# Building a helical binder against an ArsR-family regulator: what each edit does at the interface

The awkward thing about this target surface is that it is greasy and positively charged at once. Aromatic and aliphatic side chains (F5, W78, I79, W86, L90, L93, L97) want nonpolar partners, while arginines threaded between them (R14, R82, R83, R89) want acids. A binder has to serve both without placing either kind of side chain in the wrong spot.

The target is a bacterial DNA-binding transcriptional regulator of the ArsR family. The binder is an 89-residue helical minibinder. Everything here, structures and outcomes alike, is computed: a model's view of the interface sorts the designs, and no assay has tested them.

Target: MDRVFHALADATRRAMVERLVRGPASVSELARSHAMSLQAVMQHLQVLEACGLVRSEKVGRVRTCHIEPQPLRSVEEWIVRRRTDWERRLDRLGDQLAEDPATTE

Starting binder: DDEGEKILFVADVLIGYEVIEKAYRKVMKVPNLSEDQLEFFENALEELLNAVRHIRRDYPDIIADMEPEFARIEREVEEMLETIRRRRA

Predicted starting complex, target first:
């Protein structure tokens, strides 16, 4: 979890992940679309692969990158749990603030 | 890693701010909250304020591009706390 957050704390890596959410991309395509050298893209990919957000495969001379959705789902679940925990800490207020018996109709 | 743990803590505090700010808007609409409820909310605001101040003091590198946002959050929580204290008086 903390490695995923650390990987996403960089704006370039966030942009690469956003592109890969829309579909696979080669290293060359990522380099062109982000105005980066191939070496710079590979350095960012090492961080993204190490935390499990990206998987790459080489087929012939082309390295294709894929998003791995599970770490992103884990981040979403963590956020939901943290929000729920904060809401629970406010339970003494919750009866008047959140829970109206509006289940009639 | 240690930097990742700090980032998670900062993220958790931001989530807490969102929840508490939403609850504050509802509290301002309820004229008859009990003294125990107001005291509890005051304590929650104090904890949040302490956490925001801790982040600004001790993790400035983590929040660098968001420093103005944290400064605004600190001011807003201080105002909320002051308002709750007046309702208890």
């Amino acid at each position: 979890m903390d490695r995923v957050f650390h990987a996403l704390a960089d704006a370039t890596r966030r942009a690469m992940v956003e592109r890969l959410v829309r579909g696979p991309a080669s290293v060359s395509e990522l380099a062109r679309s982000h105005a980066m050298s191939l070496q710079a893209v590979m350095q960012h990919l090492q961080v993204l692969e190490a935390c499990g957000l990206v998987r790459s495969e080489k087929v012939g001379r082309v390295r294709t990158c894929h998003i791995e959705p599970q770490p992103l789902r884990s981040v979403e679940e963590w956020i939901v749990r943290r929000r729920t925990d904060w809401e629970r800490r406010l339970d003494r207020l919750g009866d008047q603030l959140a829970e109206d018996p509006a289940t009639t109709e | 890693d240690d930097e990742g743990e700090k980032i998670l803590f900062v993220a958790d505090v931001l989530i807490g701010y969102e929840v508490i700010e939403k609850a504050y808007r509802k509290v301002m609409k309820v004229p008859n909250l009990s003294e125990d409820q107001l005291e509890f909310f005051e304590n929650a605001l104090e904890e949040l304020l302490n956490a925001v101040r801790h982040i600004r003091r001790d993790y400035p590198d983590i929040i660098a591009d968001m420093e103005p946002e944290f400064a605004r959050i600190e001011r807003e929580v201080e105002e909320m706390l002051e308002t709750i204290r007046r309702r208890r008086a």

In the starting complex, the binder's helix 1 does most of the work. Its I7 and L8 sit by the target's F5, A11 meets W78, and I15 lies among W78, I79, R82, R83 and W86. D12 forms a salt bridge with R82 and hydrogen bonds to W86, while E18 pairs with R83. Binder helix 2 adds F40 and F41 near the target's L90 and L93.

Each design below is compared with the current lead, meaning the best binder so far.

## The W86 and L93 faces

**G16W, L33T, F40I.** These edits come together, in binder helix 1, the loop after it, and helix 2. Binding to the target is what is examined here, and the predicted result is parity with the current lead. W16 now lies against the target's W86, which G16 hardly reached. I40 trades R89, L90 and R92 for L93, and T33 lets go of Q96. Elsewhere, E18 loses its salt bridge with R83, I20 its contact with W86, and K26 its contact with L97. The gains and losses plausibly offset each other. The starting binder stays the lead.

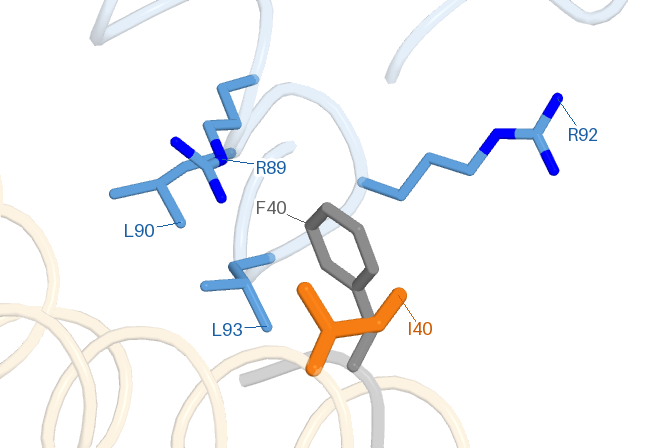
Close-up of F40I, with the old side chain gray, the new one orange and target residues R89, L90, R92 and L93 blue. Here and below, any dashes link polar atoms that lie close in one sampled model; the discussion ignores those that don't recur across predictions.

The next design combines A23V, on binder helix 1, with Q37E and F41V on helix 2. With these edits, the binder likely ranks below the current lead. V23 gains a contact with the target's L90, and E37 keeps L93 while adding a hydrogen bond to Q96. F41, which sat firmly against L93, becomes a valine that only grazes it. Losing that aromatic bulk may matter, but the three edits are not separated. None is kept.

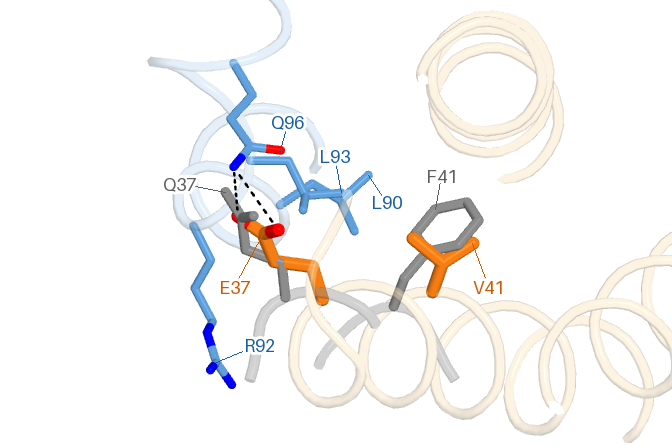
Close-up of Q37E and F41V, with target residues L90, R92, L93 and Q96.

G16P, E18F and K26M all fall on binder helix 1. For this variant, predicted affinity is greatly decreased relative to the current lead. In the lead, G16 sits near the target's W86, E18 pairs with R83, and K26 rests on L97 while hydrogen bonding to its backbone. The variant yields no reliable placement on the target, so there are no new contacts to compare. Proline disfavors the interior of a helix, which makes G16P a reasonable suspect, though not a proven one. The lead is unchanged.

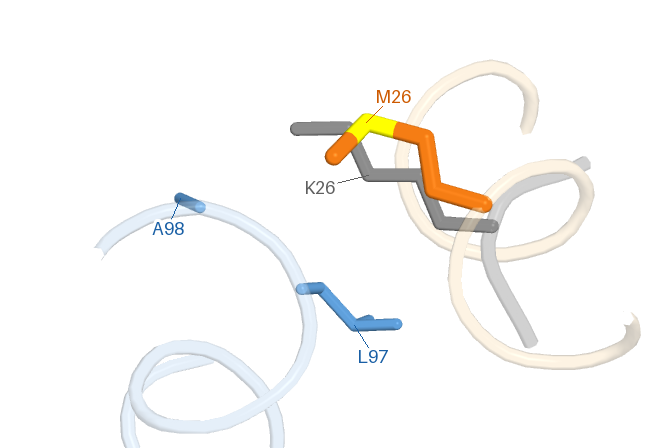
Close-up of K26M, with the variant laid onto the earlier design's pose and target residues L97 and A98 drawn.

Now E18Y and A23V on binder helix 1, with Q37W on helix 2. Binding strength for this variant seems far lower than for the current lead, again as a prediction. Before the change, E18 holds the target's R83, A23 lies lightly near L90 and L97, and Q37 sits on L93. Afterward the model finds no dependable docking, so the fate of those contacts is unknown. Tyrosine removes the negative charge that faced R83, a possible contributor, but the bundle hides each edit's share. The lead carries on without them.

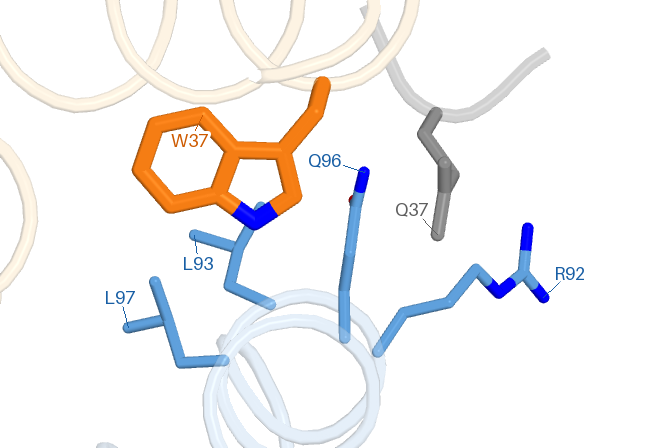
Close-up of Q37W, with target residues R92, L93, Q96 and L97.

## The F5 end and the connecting loop

L8M is a single edit near the start of binder helix 1. Binding is examined for this variant, and the predicted result is a gain over the current lead. L8 already touches the target's D2, F5 and W78; M8 keeps all three and adds M1. The binder's D1 also gains a hydrogen bond to H6, while K26 loses L97. Methionine's long, flexible, nonpolar side chain probably suits this mostly greasy patch. L8M is carried forward in the new lead.

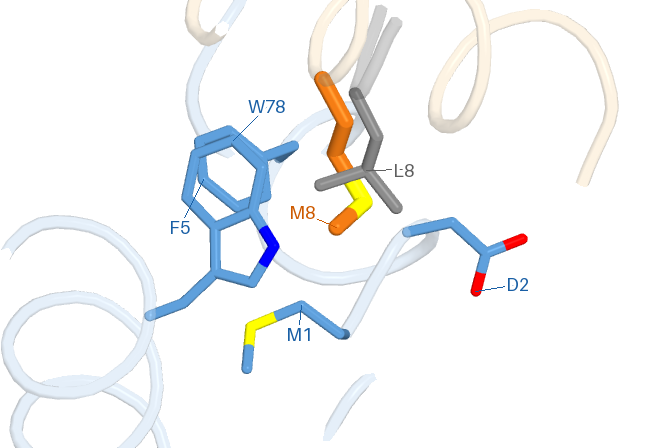
Close-up of L8M, with target residues M1, D2, F5 and W78.

S34R sits in the loop leading into binder helix 2. With this edit, the binder likely ranks alongside the current lead. Neither S34 nor R34 makes a lasting contact with the target, so a large change in size and charge has little to act on. The lead keeps S34.

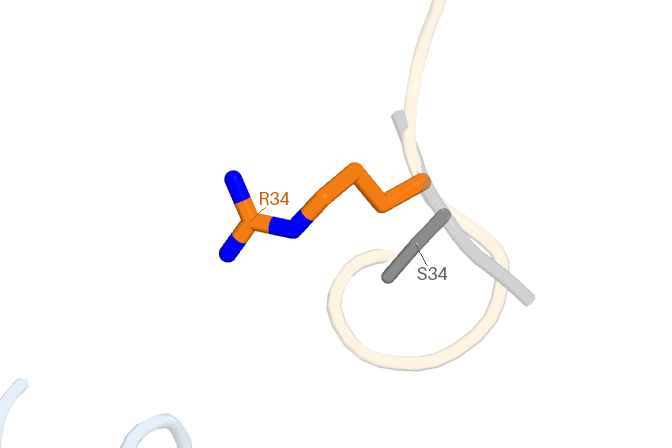
Close-up of S34R, with the old binder laid onto the new pose and no target residue close enough to be drawn.

D1K, G4Y and D12Y change the binder's first residue and two positions on helix 1. Predicted affinity is greatly decreased relative to the current lead. K1 drops D1's contacts with the target's D2 and H6, while Y4 picks up both residues, including a hydrogen bond to D2. At position 12 the salt bridge with R82 disappears; Y12 keeps the backbone hydrogen bond to W86 and adds one to R89. M8 also loses M1. Giving up the acid opposite R82 is a likely cost, though the edits arrive together. The lead stays put.

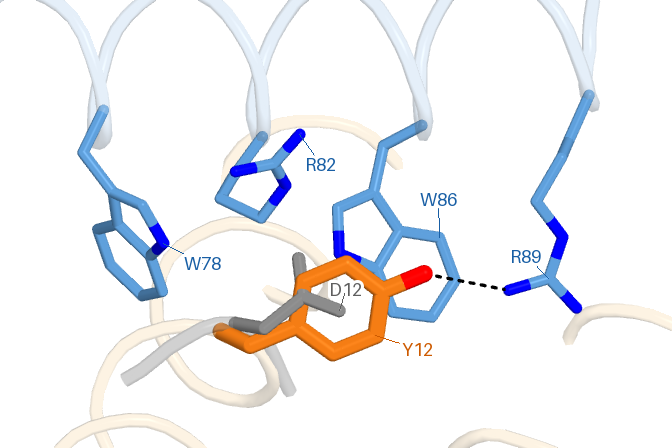
Close-up of D12Y, with target residues W78, R82, W86 and R89.

I7W, V19M and V27Y enlarge three side chains along binder helix 1. Binding strength seems far lower than for the current lead, by prediction. Yet the new residues reach more of the target: W7 meets F5, H6 and A9, M19 adds L90 to W86 and E87, and Y27 finds G94 and L97. Meanwhile D12 loses both its hydrogen bonds to W86 and its packing against R82. The extra bulk may come at D12's expense, but these contacts don't fully account for so large a drop. None of the three is retained.

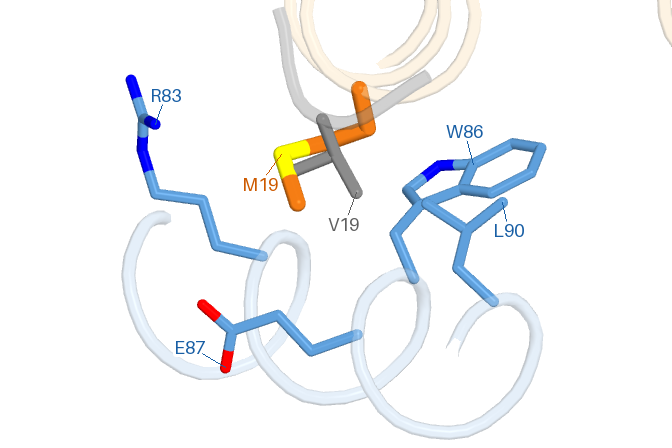
Close-up of V19M, with target residues R83, W86, E87 and L90.

N32D is a loop edit between the binder's first two helices. Binding to the target is examined, and the predicted result is parity with the current lead. Neither N32 nor D32 holds a steady contact with the target, which fits the flat outcome despite the added negative charge. N32 remains in the lead.

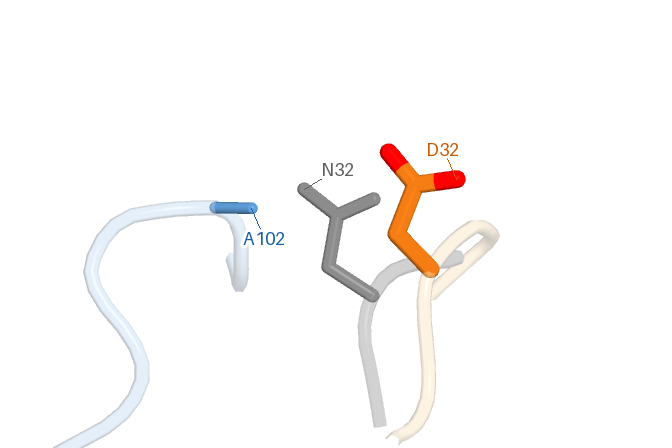
Close-up of N32D, with target residue A102.

## From F5 to R14, and along W86

E3D and I7F sit on binder helix 1, and L33M in the loop after it. With these edits, the binder likely ranks above the current lead. I7 touches only the target's F5, whereas F7 reaches F5, L8, A9 and R14. D3 gives up H6, and M33 has only light contact with L93 and L97. Farther along the binder, I62 gains a backbone hydrogen bond to R14, and D65 gains a salt bridge with R14 plus contact with A11. D1 loses its bonds to D2 and H6. The larger aromatic at position 7 plausibly helps, but its share is not isolated. All three edits are carried forward.

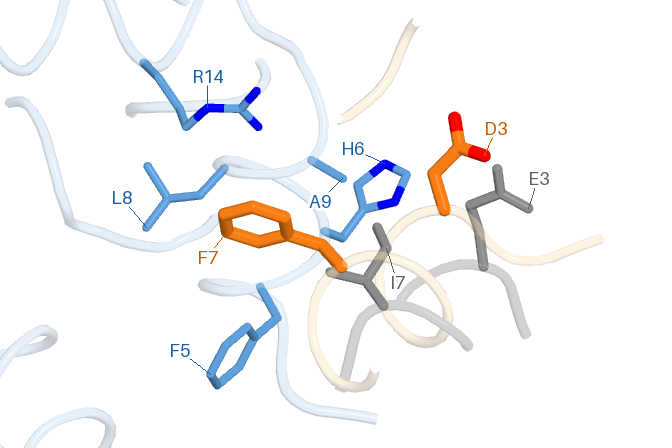
Close-up of I7F and E3D, with target residues F5, H6, L8, A9 and R14.

D3Y, V19L and I20W are all on binder helix 1. Predicted affinity is greatly decreased relative to the current lead. D3 has only a faint contact with the target's A9, but V19 sits on W86 and E87, and I20 on W86. The variant has no trustworthy pose, so its new contacts can't be read. Tryptophan at 20 adds much bulk where the lead already meets W86, which may be part of the trouble. The lead keeps D3, V19 and I20.

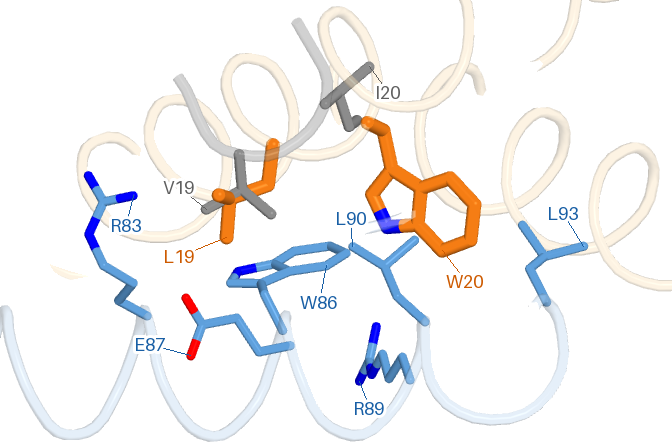
Close-up of V19L and I20W, with target residues R83, W86, E87, R89, L90 and L93.

K26R, F40Y and V77L touch all three binder helices. Binding strength seems far lower than for the current lead, as modelled. R26 loses K26's contact with the target's L97, and position 77 is away from the target before and after. Y40 retains R92 and L93, swaps L90 for R89, and its side chain hydrogen bonds to R89's backbone. The binder's L48 also gains W86. These modest exchanges don't explain the size of the loss. The lead is kept as it was.

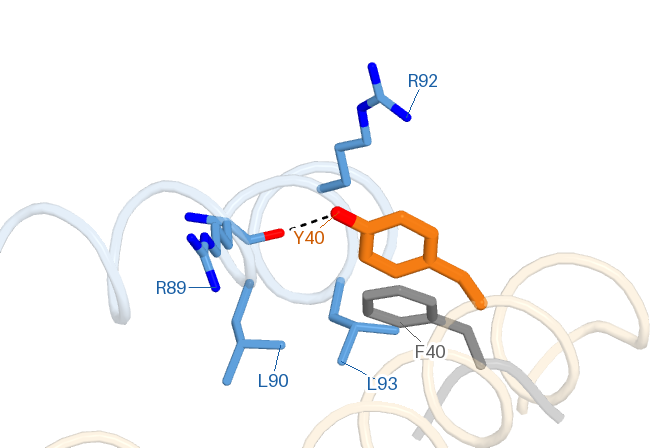
Close-up of F40Y, with target residues R89, L90, R92 and L93.

## W78, R89 and the R14 corner

A11V is a single edit in the middle of the binder's helix 1 contacts. Binding is examined for this variant, and the predicted result is a gain over the current lead. A11 rests on the target's W78; V11 keeps that contact and adds I79. A somewhat larger nonpolar side chain probably covers this nonpolar spot better. A11V joins the lead.

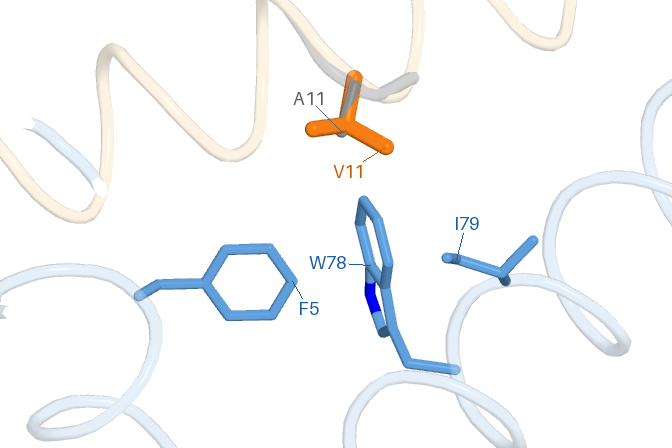
Close-up of A11V, with target residues F5, W78 and I79.

E47Q removes a negative charge from binder helix 2. With this edit, the binder likely ranks alongside the current lead. E47 only skims the target's R89, and Q47 has no steady contact at all. An acid near an arginine sounds valuable, but here the contact is probably too slight to count for much. E47 stays in the lead.

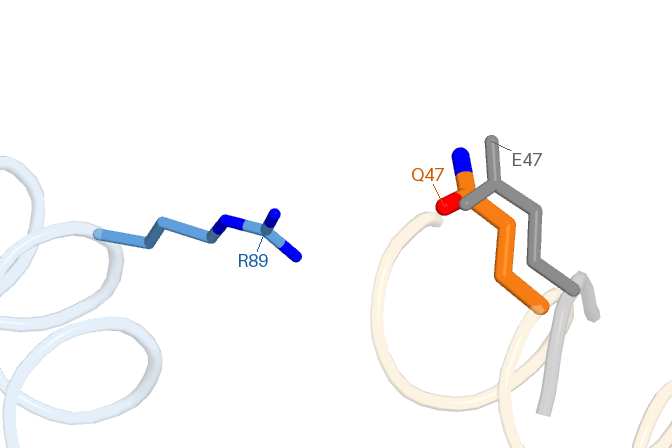
Close-up of E47Q, with target residue R89.

G4L, on binder helix 1, comes with I62K and I63L in a loop farther along. Predicted affinity is greatly decreased relative to the current lead. L4 settles on the target's F5, where G4 had only light contacts. K62 loses I62's backbone hydrogen bond to R14 and merely brushes A9, A11 and R14; L63 is as marginal near R14 as I63 was. Placing a positive lysine close to R14 is a plausible penalty, but it can't be separated from the other edits. The lead is unaltered.

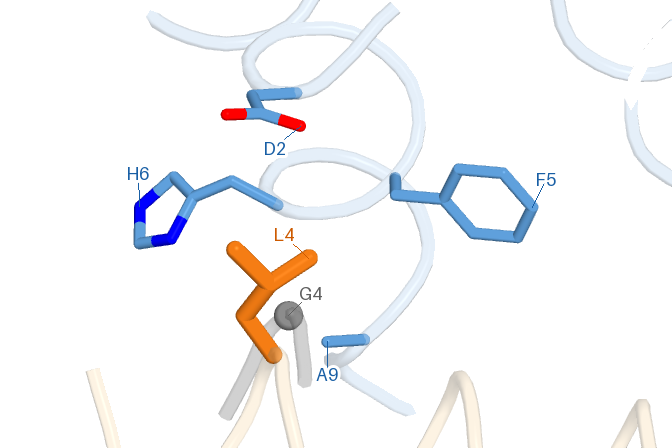
Close-up of G4L, with target residues D2, F5, H6 and A9.

## F5 revisited, the L97 edge and R83

D3R and F7A are on binder helix 1, with V30I in the loop after it. Binding strength seems lower than for the current lead, by prediction. A7 keeps the target's F5 but loses L8, A9 and R14. R3 gains H6 and A9, including a side-chain hydrogen bond to A9's backbone, yet it also brings positive charge near R13. I30 loses a faint touch on D100, and I62 loses its backbone bond to R14. The missing aromatic at 7 is a likely contributor, though not an isolated one. D3, F7 and V30 remain.

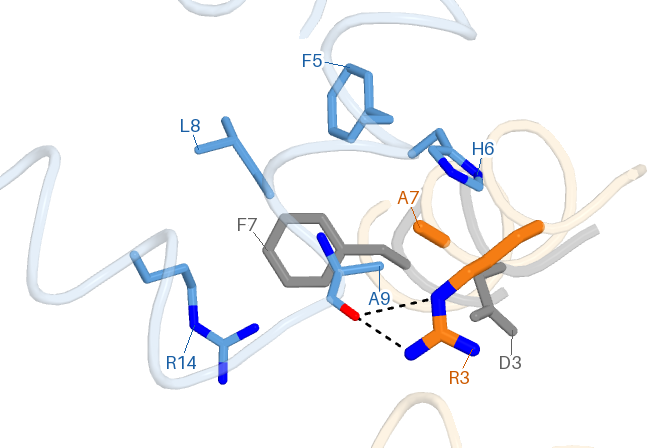
Close-up of F7A and D3R, with target residues F5, H6, L8, A9 and R14.

S34T is in the loop before binder helix 2, while Q37Y and E47L are on that helix. Binding is examined, and the predicted result is parity with the current lead. T34 grazes the target's L97. Y37 spreads light contacts over L90, L93, G94 and L97, where Q37 had L93 and Q96, and L47 gives up the faint touch on R89. Nothing firm is gained or lost, which fits the outcome. The lead keeps its original residues.

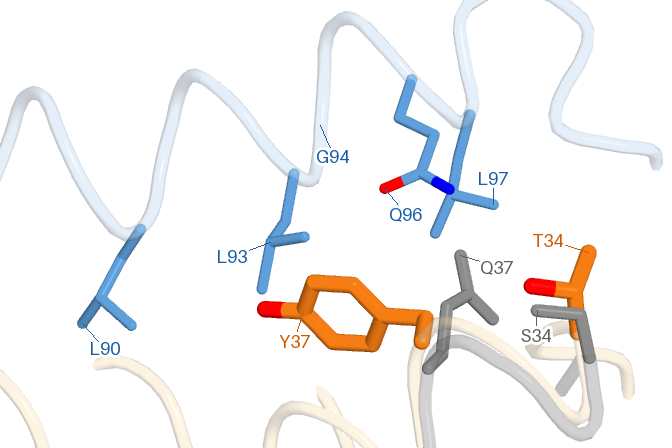
Close-up of Q37Y and S34T, with target residues L90, L93, G94, Q96 and L97.

S34P tests the same loop position alone. With this edit, the binder likely ranks alongside the current lead. S34 has no steady partner, while P34 rests against the target's L97. That added nonpolar contact brings no predicted benefit, and the contacts don't say why. S34 stays.

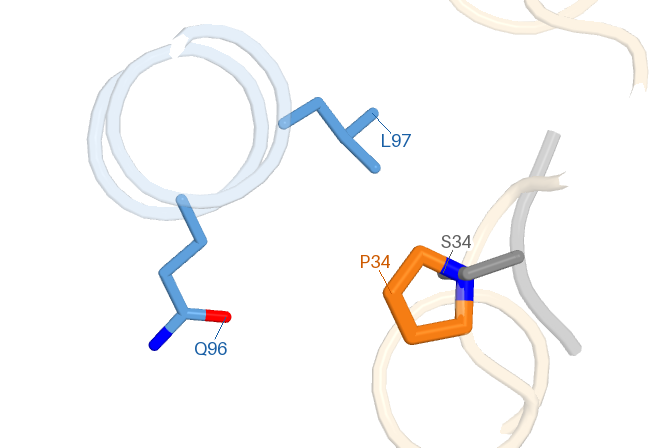
Close-up of S34P, with target residues Q96 and L97.

E18D shortens an acid on binder helix 1. Predicted affinity is matched to the current lead. D18 keeps E18's salt bridge with the target's R83, and neighboring V19 gains a contact with R83. Keeping the negative charge probably matters more here than side-chain length. The lead retains E18.

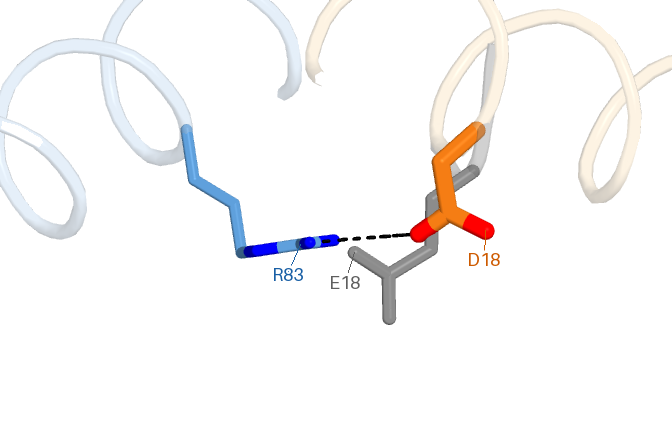
Close-up of E18D, with target residue R83.

The best design overall is therefore the lead carrying E3D, I7F, L8M, A11V and L33M. It is predicted to be far better than the starting binder.

Final binder: DDDGEKFMFVVDVLIGYEVIEKAYRKVMKVPNMSEDQLEFFENALEELLNAVRHIRRDYPDIIADMEPEFARIEREVEEMLETIRRRRA

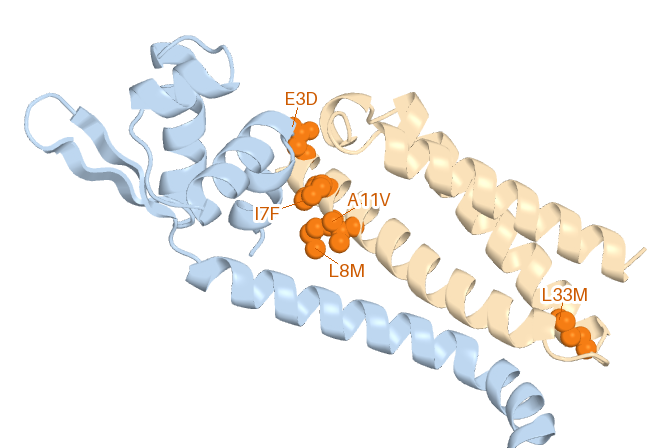
The whole final complex, with the target pale blue, the binder pale orange, and side chains that differ from the start shown as orange spheres.

## What this target wants from a binder

The predictions favor a nonpolar stripe along binder helix 1, with acids placed to meet the target's arginines. Position 8 favors methionine against F5 and W78, and position 11 favors valine over alanine against W78 and I79. Both lessons come from single edits, so they are the firmest here. Position 7 appears to want phenylalanine, reaching F5, L8, A9 and R14: the bundle that introduced it gains, while those carrying tryptophan or alanine lose.

I15, V19 and I20 continue the stripe toward I79 and W86. I15 is never varied. Larger replacements at 19 and 20 appear only in losing bundles, so keeping the original residues is the cautious choice. On helix 2, F40 covers L90 and L93. Isoleucine there comes with parity and tyrosine with a large loss, both in company, so the preference for phenylalanine is tentative.

For charge, keep D12 opposite R82 and an acid at 18 opposite R83. Aspartate and glutamate are predicted to be equivalent at 18, while aromatic replacements occur only in designs that fall far behind. D65 pairs with R14 in the final complex but is never tested by substitution. Nearby, I62 offers R14 a backbone hydrogen bond, and the bundle with lysine there does badly.

Positions 32 and 34 tolerate change, and so does 47, so they are poor places to look for large gains. Be wary of proline inside helix 1, of losing the acids that face R82 and R83, of adding positive charge near R14, and of assuming that more contacts mean stronger binding. Several designs gain contacts and are still predicted to bind less well.